# Side-chain changes in a minibinder for an SMI1/KNR4 family protein

The target is an SMI1/KNR4 family protein from Actinomycetes.

Target sequence: MTAIAGRALELLRRADIPLGPGLSAQQLQTTEHRFGITFGPDHAALLRQATPRGPGWVDWLGNPEEVRQRLALPLEGVLFDVRENAFWPDRWGPRPASKPAALQKAREHLARVPVLLPVYGHRFLPAAPAGTGSPVFSVHQTDVIYYGVDLADYIAREFLPPTGPPLTSPTARIDFWSDLAEAGPTTRFW

Starting binder sequence: MSDKERFKEIIRKIRNGTATEEDLEEFREIGEKLGVPQRKVNKLIDFRRGEFFRDLAEKIMRHFLQ

Modelled complex:
Amino acid sequence: MTAIAGRALELLRRADIPLGPGLSAQQLQTTEHRFGITFGPDHAALLRQATPRGPGWVDWLGNPEEVRQRLALPLEGVLFDVRENAFWPDRWGPRPASKPAALQKAREHLARVPVLLPVYGHRFLPAAPAGTGSPVFSVHQTDVIYYGVDLADYIAREFLPPTGPPLTSPTARIDFWSDLAEAGPTTRFW
Amino acid sequence: MSDKERFKEIIRKIRNGTATEEDLEEFREIGEKLGVPQRKVNKLIDFRRGEFFRDLAEKIMRHFLQ
Repeated sequence: MTAIAGRALELLRRADIPLGPGLSAQQLQTTEHRFGITFGPDHAALLRQATPRGPGWVDWLGNPEEVRQRLALPLEGVLFDVRENAFWPDRWGPRPASKPAALQKAREHLARVPVLLPVYGHRFLPAAPAGTGSPVFSVHQTDVIYYGVDLADYIAREFLPPTGPPLTSPTARIDFWSDLAEAGPTTRFW
Repeated sequence: MSDKERFKEIIRKIRNGTATEEDLEEFREIGEKLGVPQRKVNKLIDFRRGEFFRDLAEKIMRHFLQ
């Protein structure tokens, strides 16, 4: 149990979110193997204690095709913007002239970015090796927005009445995704 | 009404489902005047409602309308 996961669980209970049993260690390990993922520490610790239920939540033990569709959303969205909206960050170097070549090069770059795992709706947490205190992102194509400085902050902001200041940039940065979340009018691809 | 105020008004009409095609054309034109990238304006029009619309609209208003 991380402190952030413990706080997130308390907030979920305060928000009256339906909670099923936590995943056993074996269930978590089987899930990670099945989908080729490794949950970050706050995410894993929460799922070991409770499984949030209802529309928008992930049923990790349910239909694997539905889980795979959720898992694919961030990269499919970026590739959509590469294809349809001229998305090409400077760090990728020159954009290839043809669409098929650009998409292939983008896939090569995206294979090396941190993996994002679904939490609720279009909100995502980074997978390992991202550590405790990773931010939560809303992800639609390349329009990426911070939804919490960590998992607990996210749960509070999503499901409980607002009580604090507006969200500012988190201290923990996640390569690529934080660049998109912090992009604005002066960013070439924005 | 200023361009900024009209842009915000059309955002409200899109969110509540009352924006006409004429409103959307004006929205694109005003967005261009305000320097909002057309791809962002088009995403607002395409998604129209929900949390993505709200969050993108708030990000745009923060950058261009404050």

All structures and outcomes here are a structural model's predictions, plausible but untested by experiment.

## The binder's loop and helix 4

What does F53P do to a binder loop position where phenylalanine makes no steady contact with the target?

Result: The mutant is far superior by the score and becomes the working design. P53 rests against the target's H122 and H140. The binder's D55 gains a hydrogen bond to target H122 and a salt bridge to target R123, while losing its hydrogen bond to target Y147; binder E51 gives up its own bridge to R123. Proline restricts the backbone, and may hold the loop in a shape that suits the histidines.

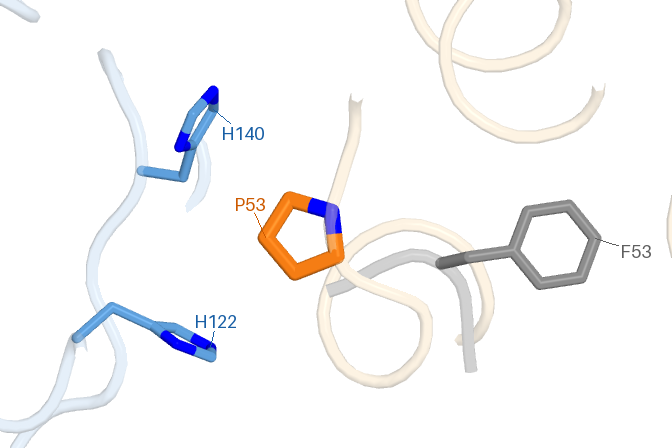
F53P beside the target's H122 and H140, with the old side chain gray, the new one orange and target residues blue. Each close-up shows one of several predicted models, with close polar atoms joined by dashes; the text counts only contacts that most of the models share.

How does L56V fare in helix 4, where the binder's leucine lies against the target's S138, V139, H140, D143, V144 and I145?

Result: It underperforms badly in silico, and the model cannot place the binder reliably. Valine is shorter and branches next to the backbone, so it probably cannot reach as far into this patch.

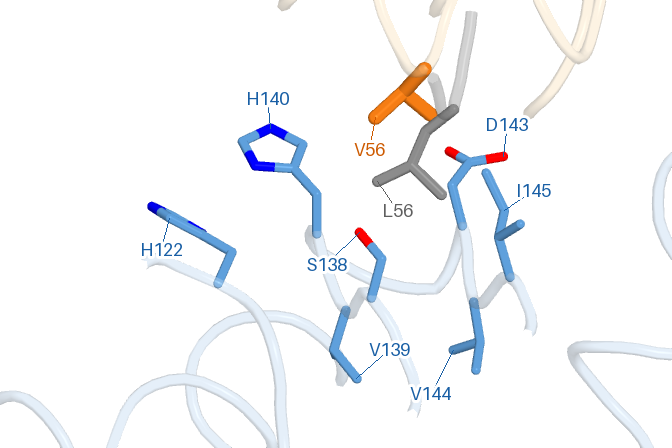
L56V with the target's H122, S138, V139, H140, D143, V144 and I145.

## Helices 3 and 1

The binder's K43 forms salt bridges with the target's D81 and D143. What follows from K43N?

Result: The mutant is far inferior by the score, with no dependable bound arrangement. Asparagine has neither the charge nor the reach of lysine, which likely leaves both aspartates without their partner.

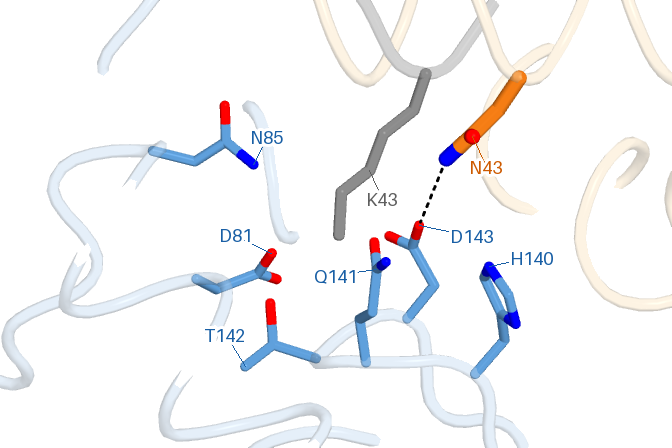
K43N with the target's D81, N85, H140, Q141, T142 and D143.

Does F7M matter in helix 1, where the binder's phenylalanine has no lasting contact with the target?

Result: It outperforms the working design in silico and is carried forward. M7 makes no steady target contact either, so the contacts do not explain the gain. An effect on the binder's internal packing is one possibility.

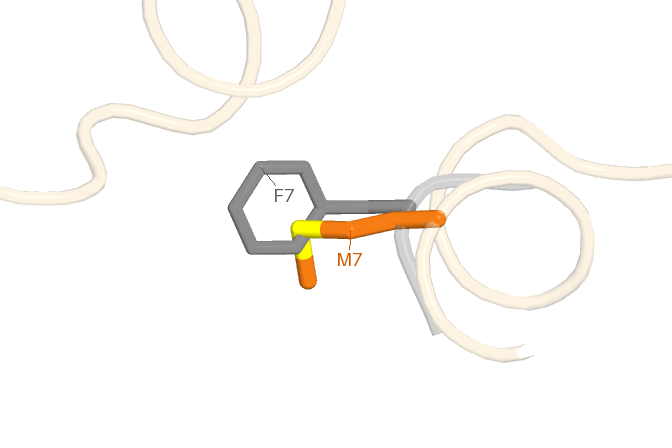
F7M, with no target residue near enough to draw.

The binder's N42, in helix 3, only grazes the target's N85. What is the effect of N42S?

Result: By the score, the mutant is inferior. S42 has no steady contact, and the binder shifts. Its R39 loses contacts with target N85, F189 and W190, and its R54 comes close to the like-charged target R123. New contacts from binder D55 and E58 apparently fail to compensate. Even a light touch may help set the binder's orientation.

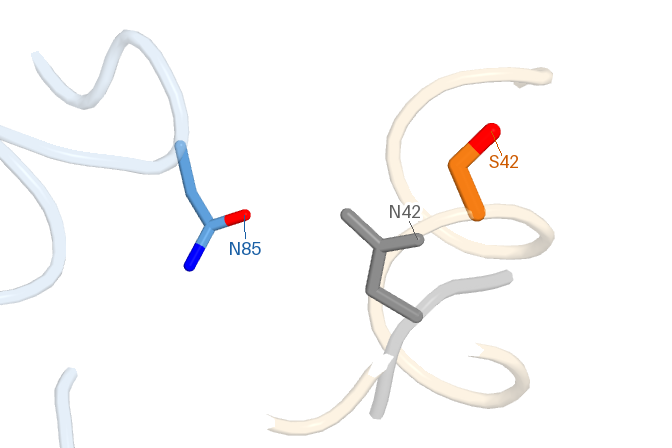
N42S beside the target's N85.

## Positions 56, 52 and 63

What happens with L56A, at the binder leucine that touches target S138 to H140 and D143 to I145?

Result: The mutant underperforms by a wide margin in silico, and its placement is uncertain. Alanine favors helices, so the problem it shares with valine is probably too little side chain to fill the site.

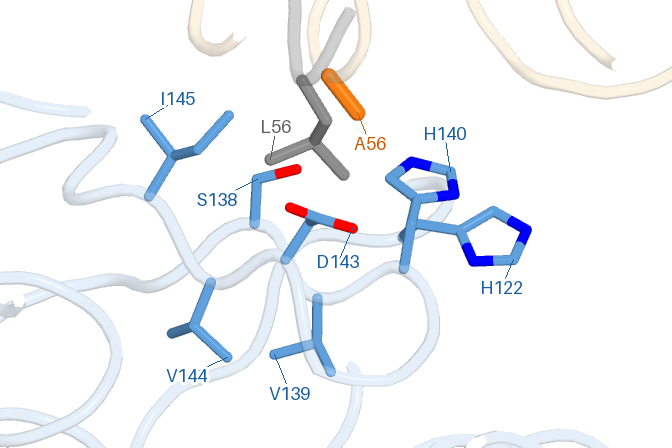
L56A with the target's H122, S138, V139, H140, D143, V144 and I145.

In the binder's loop, F52 lies against the target's H140 and D143. How does F52M compare?

Result: It is superior by the score, and M52 joins the working design. Methionine touches the same target residues, while binder K43 loses its packing contact with target D143 and binder L56 its contact with target V139. No new contact accounts for the gain, though a flexible chain may fit this surface more comfortably than a rigid ring.

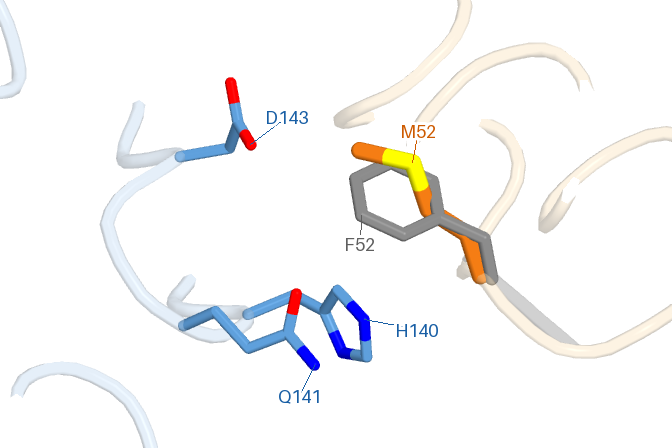
F52M with the target's H140, Q141 and D143.

With M7 and M52 in place, the binder's L56 touches target S138, H140, D143, V144 and I145. How does L56V do in this setting?

Result: It is again far inferior by the score, and no trustworthy complex emerges. The apparent need for leucine's reach survives the changes elsewhere.

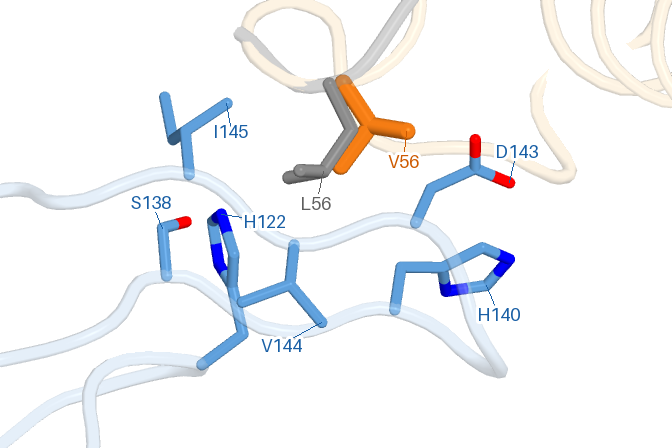
L56V laid onto the earlier design's pose, with the target's H122, S138, H140, D143, V144 and I145.

Near the end of helix 4, the binder's H63 contacts the target's P185 and W190. What does H63F change?

Result: The mutant is about level by the score, so H63 stays. F63 keeps those contacts and adds target G184. Either flat ring seems able to cover this surface.

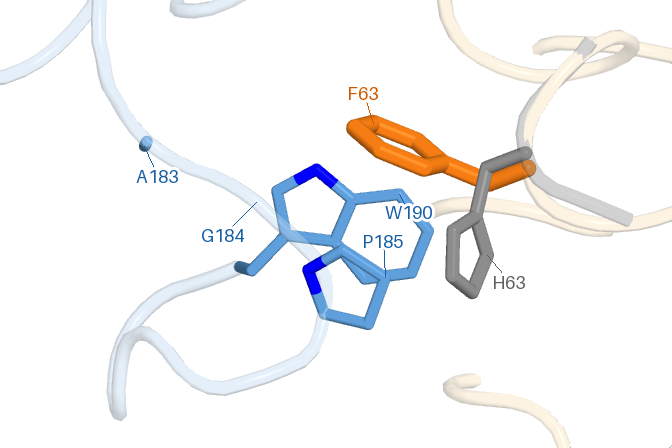
H63F with the target's A183, G184, P185 and W190.

The binder's M52 sits against target H140 and D143. What comes of M52L?

Result: It underperforms severely in silico, leaving the binder without a well-defined position. Since both phenylalanine and methionine are accommodated, being hydrophobic is evidently not enough. Leucine's shorter, forked shape may fit poorly here.

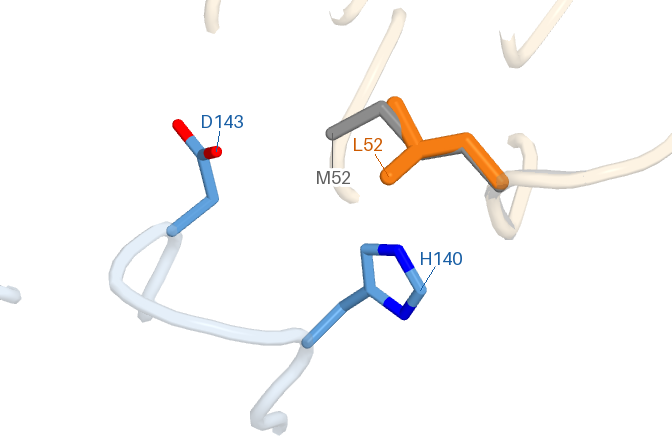
M52L laid onto the earlier design's pose, with the target's H140 and D143.

## Arginine 39 and the target's tail

The binder's R39 touches target N85 and W190, and hydrogen-bonds to the backbone of target F189 and W190. How does R39D perform?

Result: The mutant is far inferior by the score. D39 retains only the contact with N85. Target W190 leaves binder P37 and K40 for binder K4, M7 and K8, and binder N42 loses a hydrogen bond to N85. Aspartate cannot donate arginine's hydrogen bonds, and its negative charge may be unwelcome on this acidic side of the target.

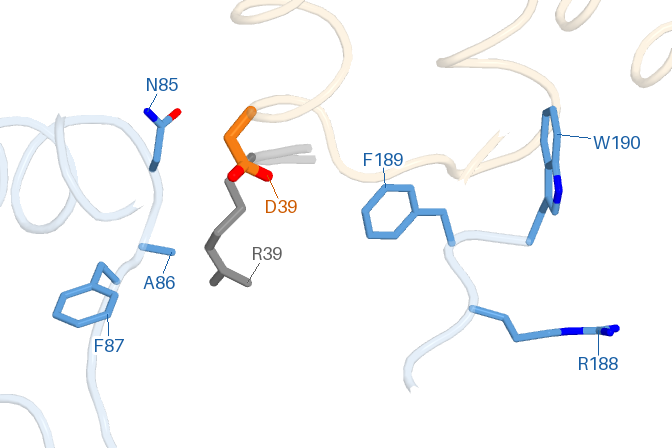
R39D with the target's N85, A86, F87, R188, F189 and W190.

## From the loop into helix 4

What does P53L do where the binder's proline meets the target's H122 and H140?

Result: In silico, it underperforms heavily, and the model finds no convincing way to dock it. Both leucine and the original phenylalanine rank well below proline, suggesting that a compact ring or constrained backbone matters more than hydrophobic bulk.

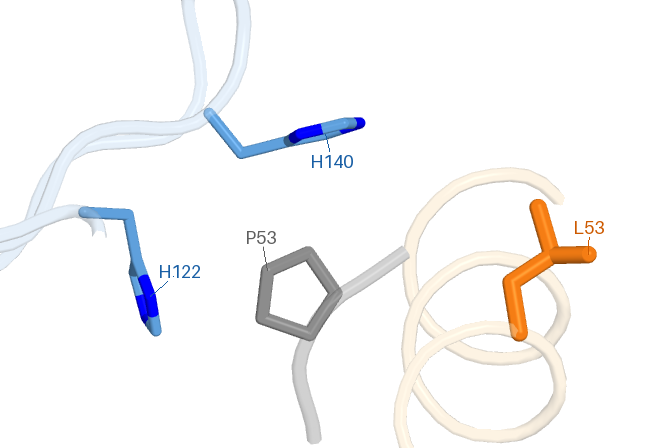
P53L laid onto the earlier design's pose, with the target's H122 and H140.

The binder's D55 hydrogen-bonds to target H122 and S138, forms a salt bridge with target R123 and touches target I145 and Y147. What is the outcome of D55R?

Result: By the score it is far inferior, with no reliable binding geometry. Arginine would put a positive charge beside R123 and replace a compact hydrogen-bond acceptor with a long donor, probably undoing the polar network.

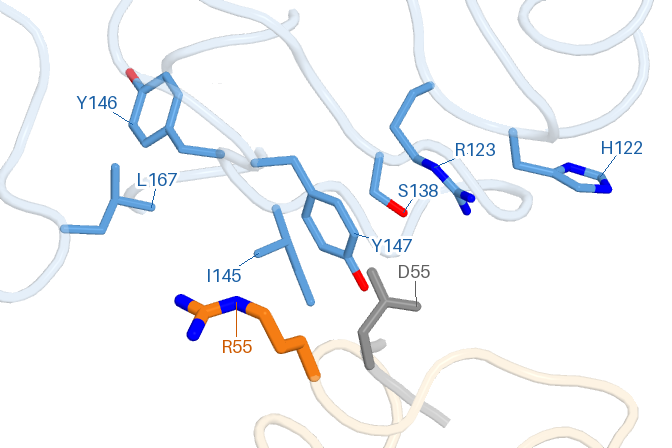
D55R with the target's H122, R123, S138, I145, Y146, Y147 and L167.

How does K59H fare, given that the binder's lysine hydrogen-bonds to the backbone of target V144, A181 and A183 and lies along target I145?

Result: The mutant underperforms sharply in silico, and its position on the target is unresolved. Lysine's charged tip can serve several backbone carbonyls at once, which the shorter, mostly neutral histidine is unlikely to manage.

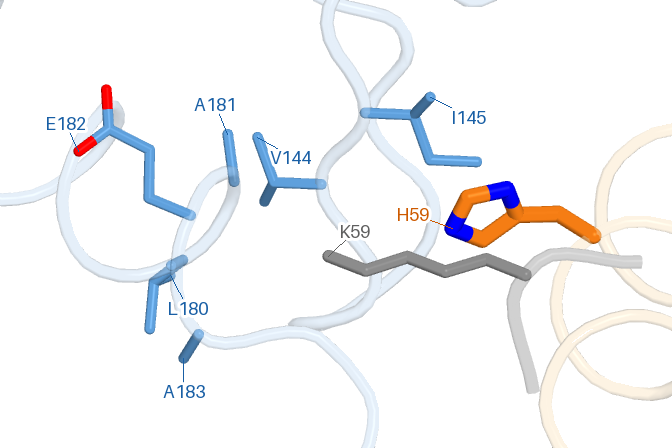
K59H with the target's V144, I145, L180, A181, E182 and A183.

## In and around helix 3

The binder's K40 forms a salt bridge with target D143 and touches target W190. What does the charge reversal K40E bring?

Result: The score is essentially unchanged, and the mutation is not kept. E40 touches target P185 and hydrogen-bonds to the backbone of target T186. Target W190 trades binder P37 and H63 for binder K4, M7 and K8, and binder R39 loses its bond to target F189. The tail seems adaptable, and this salt bridge dispensable.

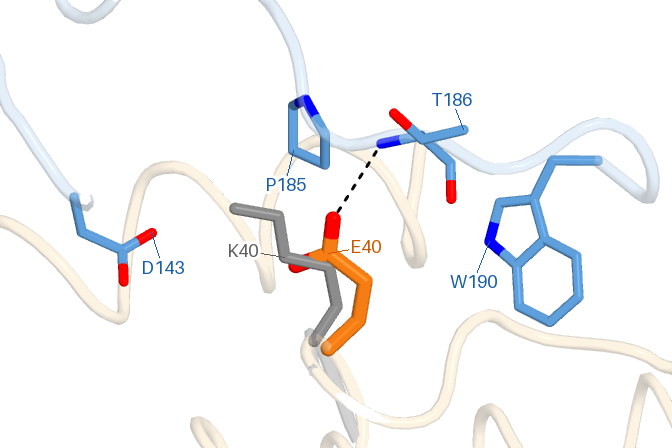
K40E with the target's D143, P185, T186 and W190.

In the working design, the binder's N42 now hydrogen-bonds to target N85. What about N42R?

Result: It performs comparably in silico, so N42 remains. R42 keeps the bond to N85 and adds one to the backbone of target E84, while binder K43 regains its packing against target D143. Reaching N85, which serine does not do, may be what counts; the extra contacts bring no clear benefit.

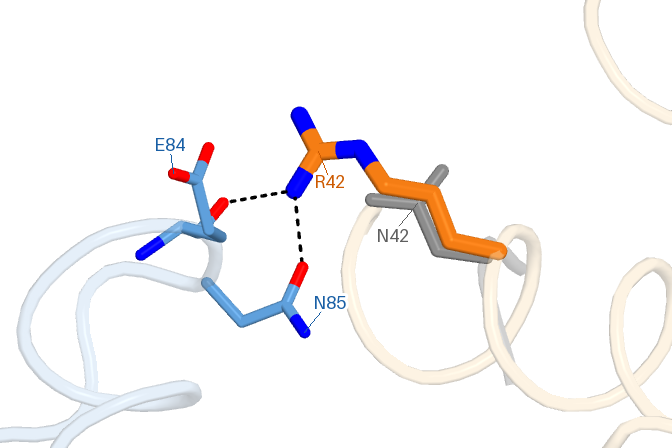
N42R with the target's E84 and N85.

Just before helix 3, the binder's P37 rests on target W190. How does P37R turn out?

Result: It is far inferior by the score, and the model cannot settle on a credible complex. K40E loses the same contact without penalty, so the likelier causes are the loss of proline's backbone constraint or poor accommodation of a large, charged side chain.

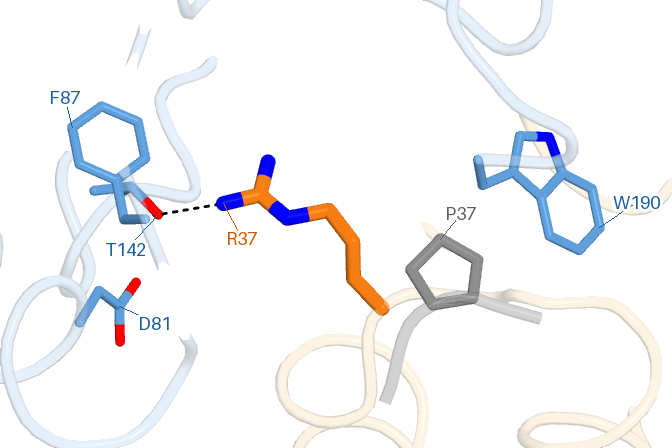
P37R with the target's D81, F87, T142 and W190.

What does K40L do in place of the binder lysine that pairs with target D143 and touches target W190?

Result: The mutant outperforms the working design in silico and replaces it. L40 sits against target P185. Binder R39 switches a backbone hydrogen bond from target F189 to P185, binder H63 gains target T186, and both P37 and H63 lose target W190. Glutamate also reaches P185 without improving the design, so leucine's nonpolar surface is probably the better match for the proline ring.

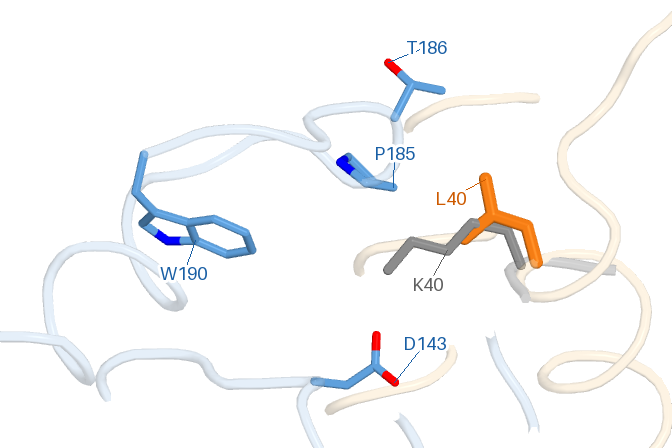
K40L with the target's D143, P185, T186 and W190.

## The complete interface

The best design overall carries F7M+K40L+F52M+F53P. It is far superior to the start by the score, and its interface is predicted with confidence.

Final binder sequence: MSDKERMKEIIRKIRNGTATEEDLEEFREIGEKLGVPQRLVNKLIDFRRGEMPRDLAEKIMRHFLQ

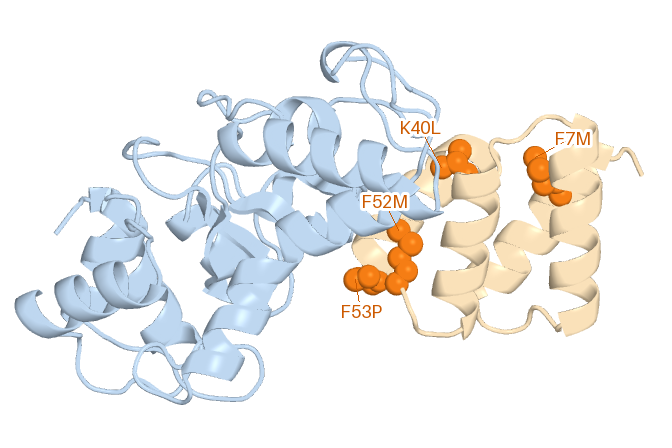
The final complex, with the target pale blue, the binder pale orange and side chains that differ from the start shown as orange spheres.

## What this target wants from a binder

The predictions favor an interface centered on the binder's loop and helix 4: methionine at 52 against target H140 and D143, proline at 53 against target H122 and H140, and leucine at 56 filling the patch between target S138 and I145. Around these, they favor aspartate at 55 for target H122, R123 and S138, lysine at 43 for target D81 and D143, and lysine at 59 for the backbone of target V144, L180, A181 and A183.

Toward the edge, the model prefers arginine at binder position 39 and leucine at 40 beside target P185, with proline kept at 37. Position 42 accepts asparagine or arginine, both of which reach target N85, and 63 accepts histidine or phenylalanine. Methionine at 7 is favored for reasons the contacts leave open, while contact with target W190 appears optional.

The predictions argue against shrinking binder position 56, using leucine at 52 or 53, reversing the charge at 39 or 55, replacing lysine 43 or 59 with a shorter neutral residue, and introducing serine at 42 or arginine at 37.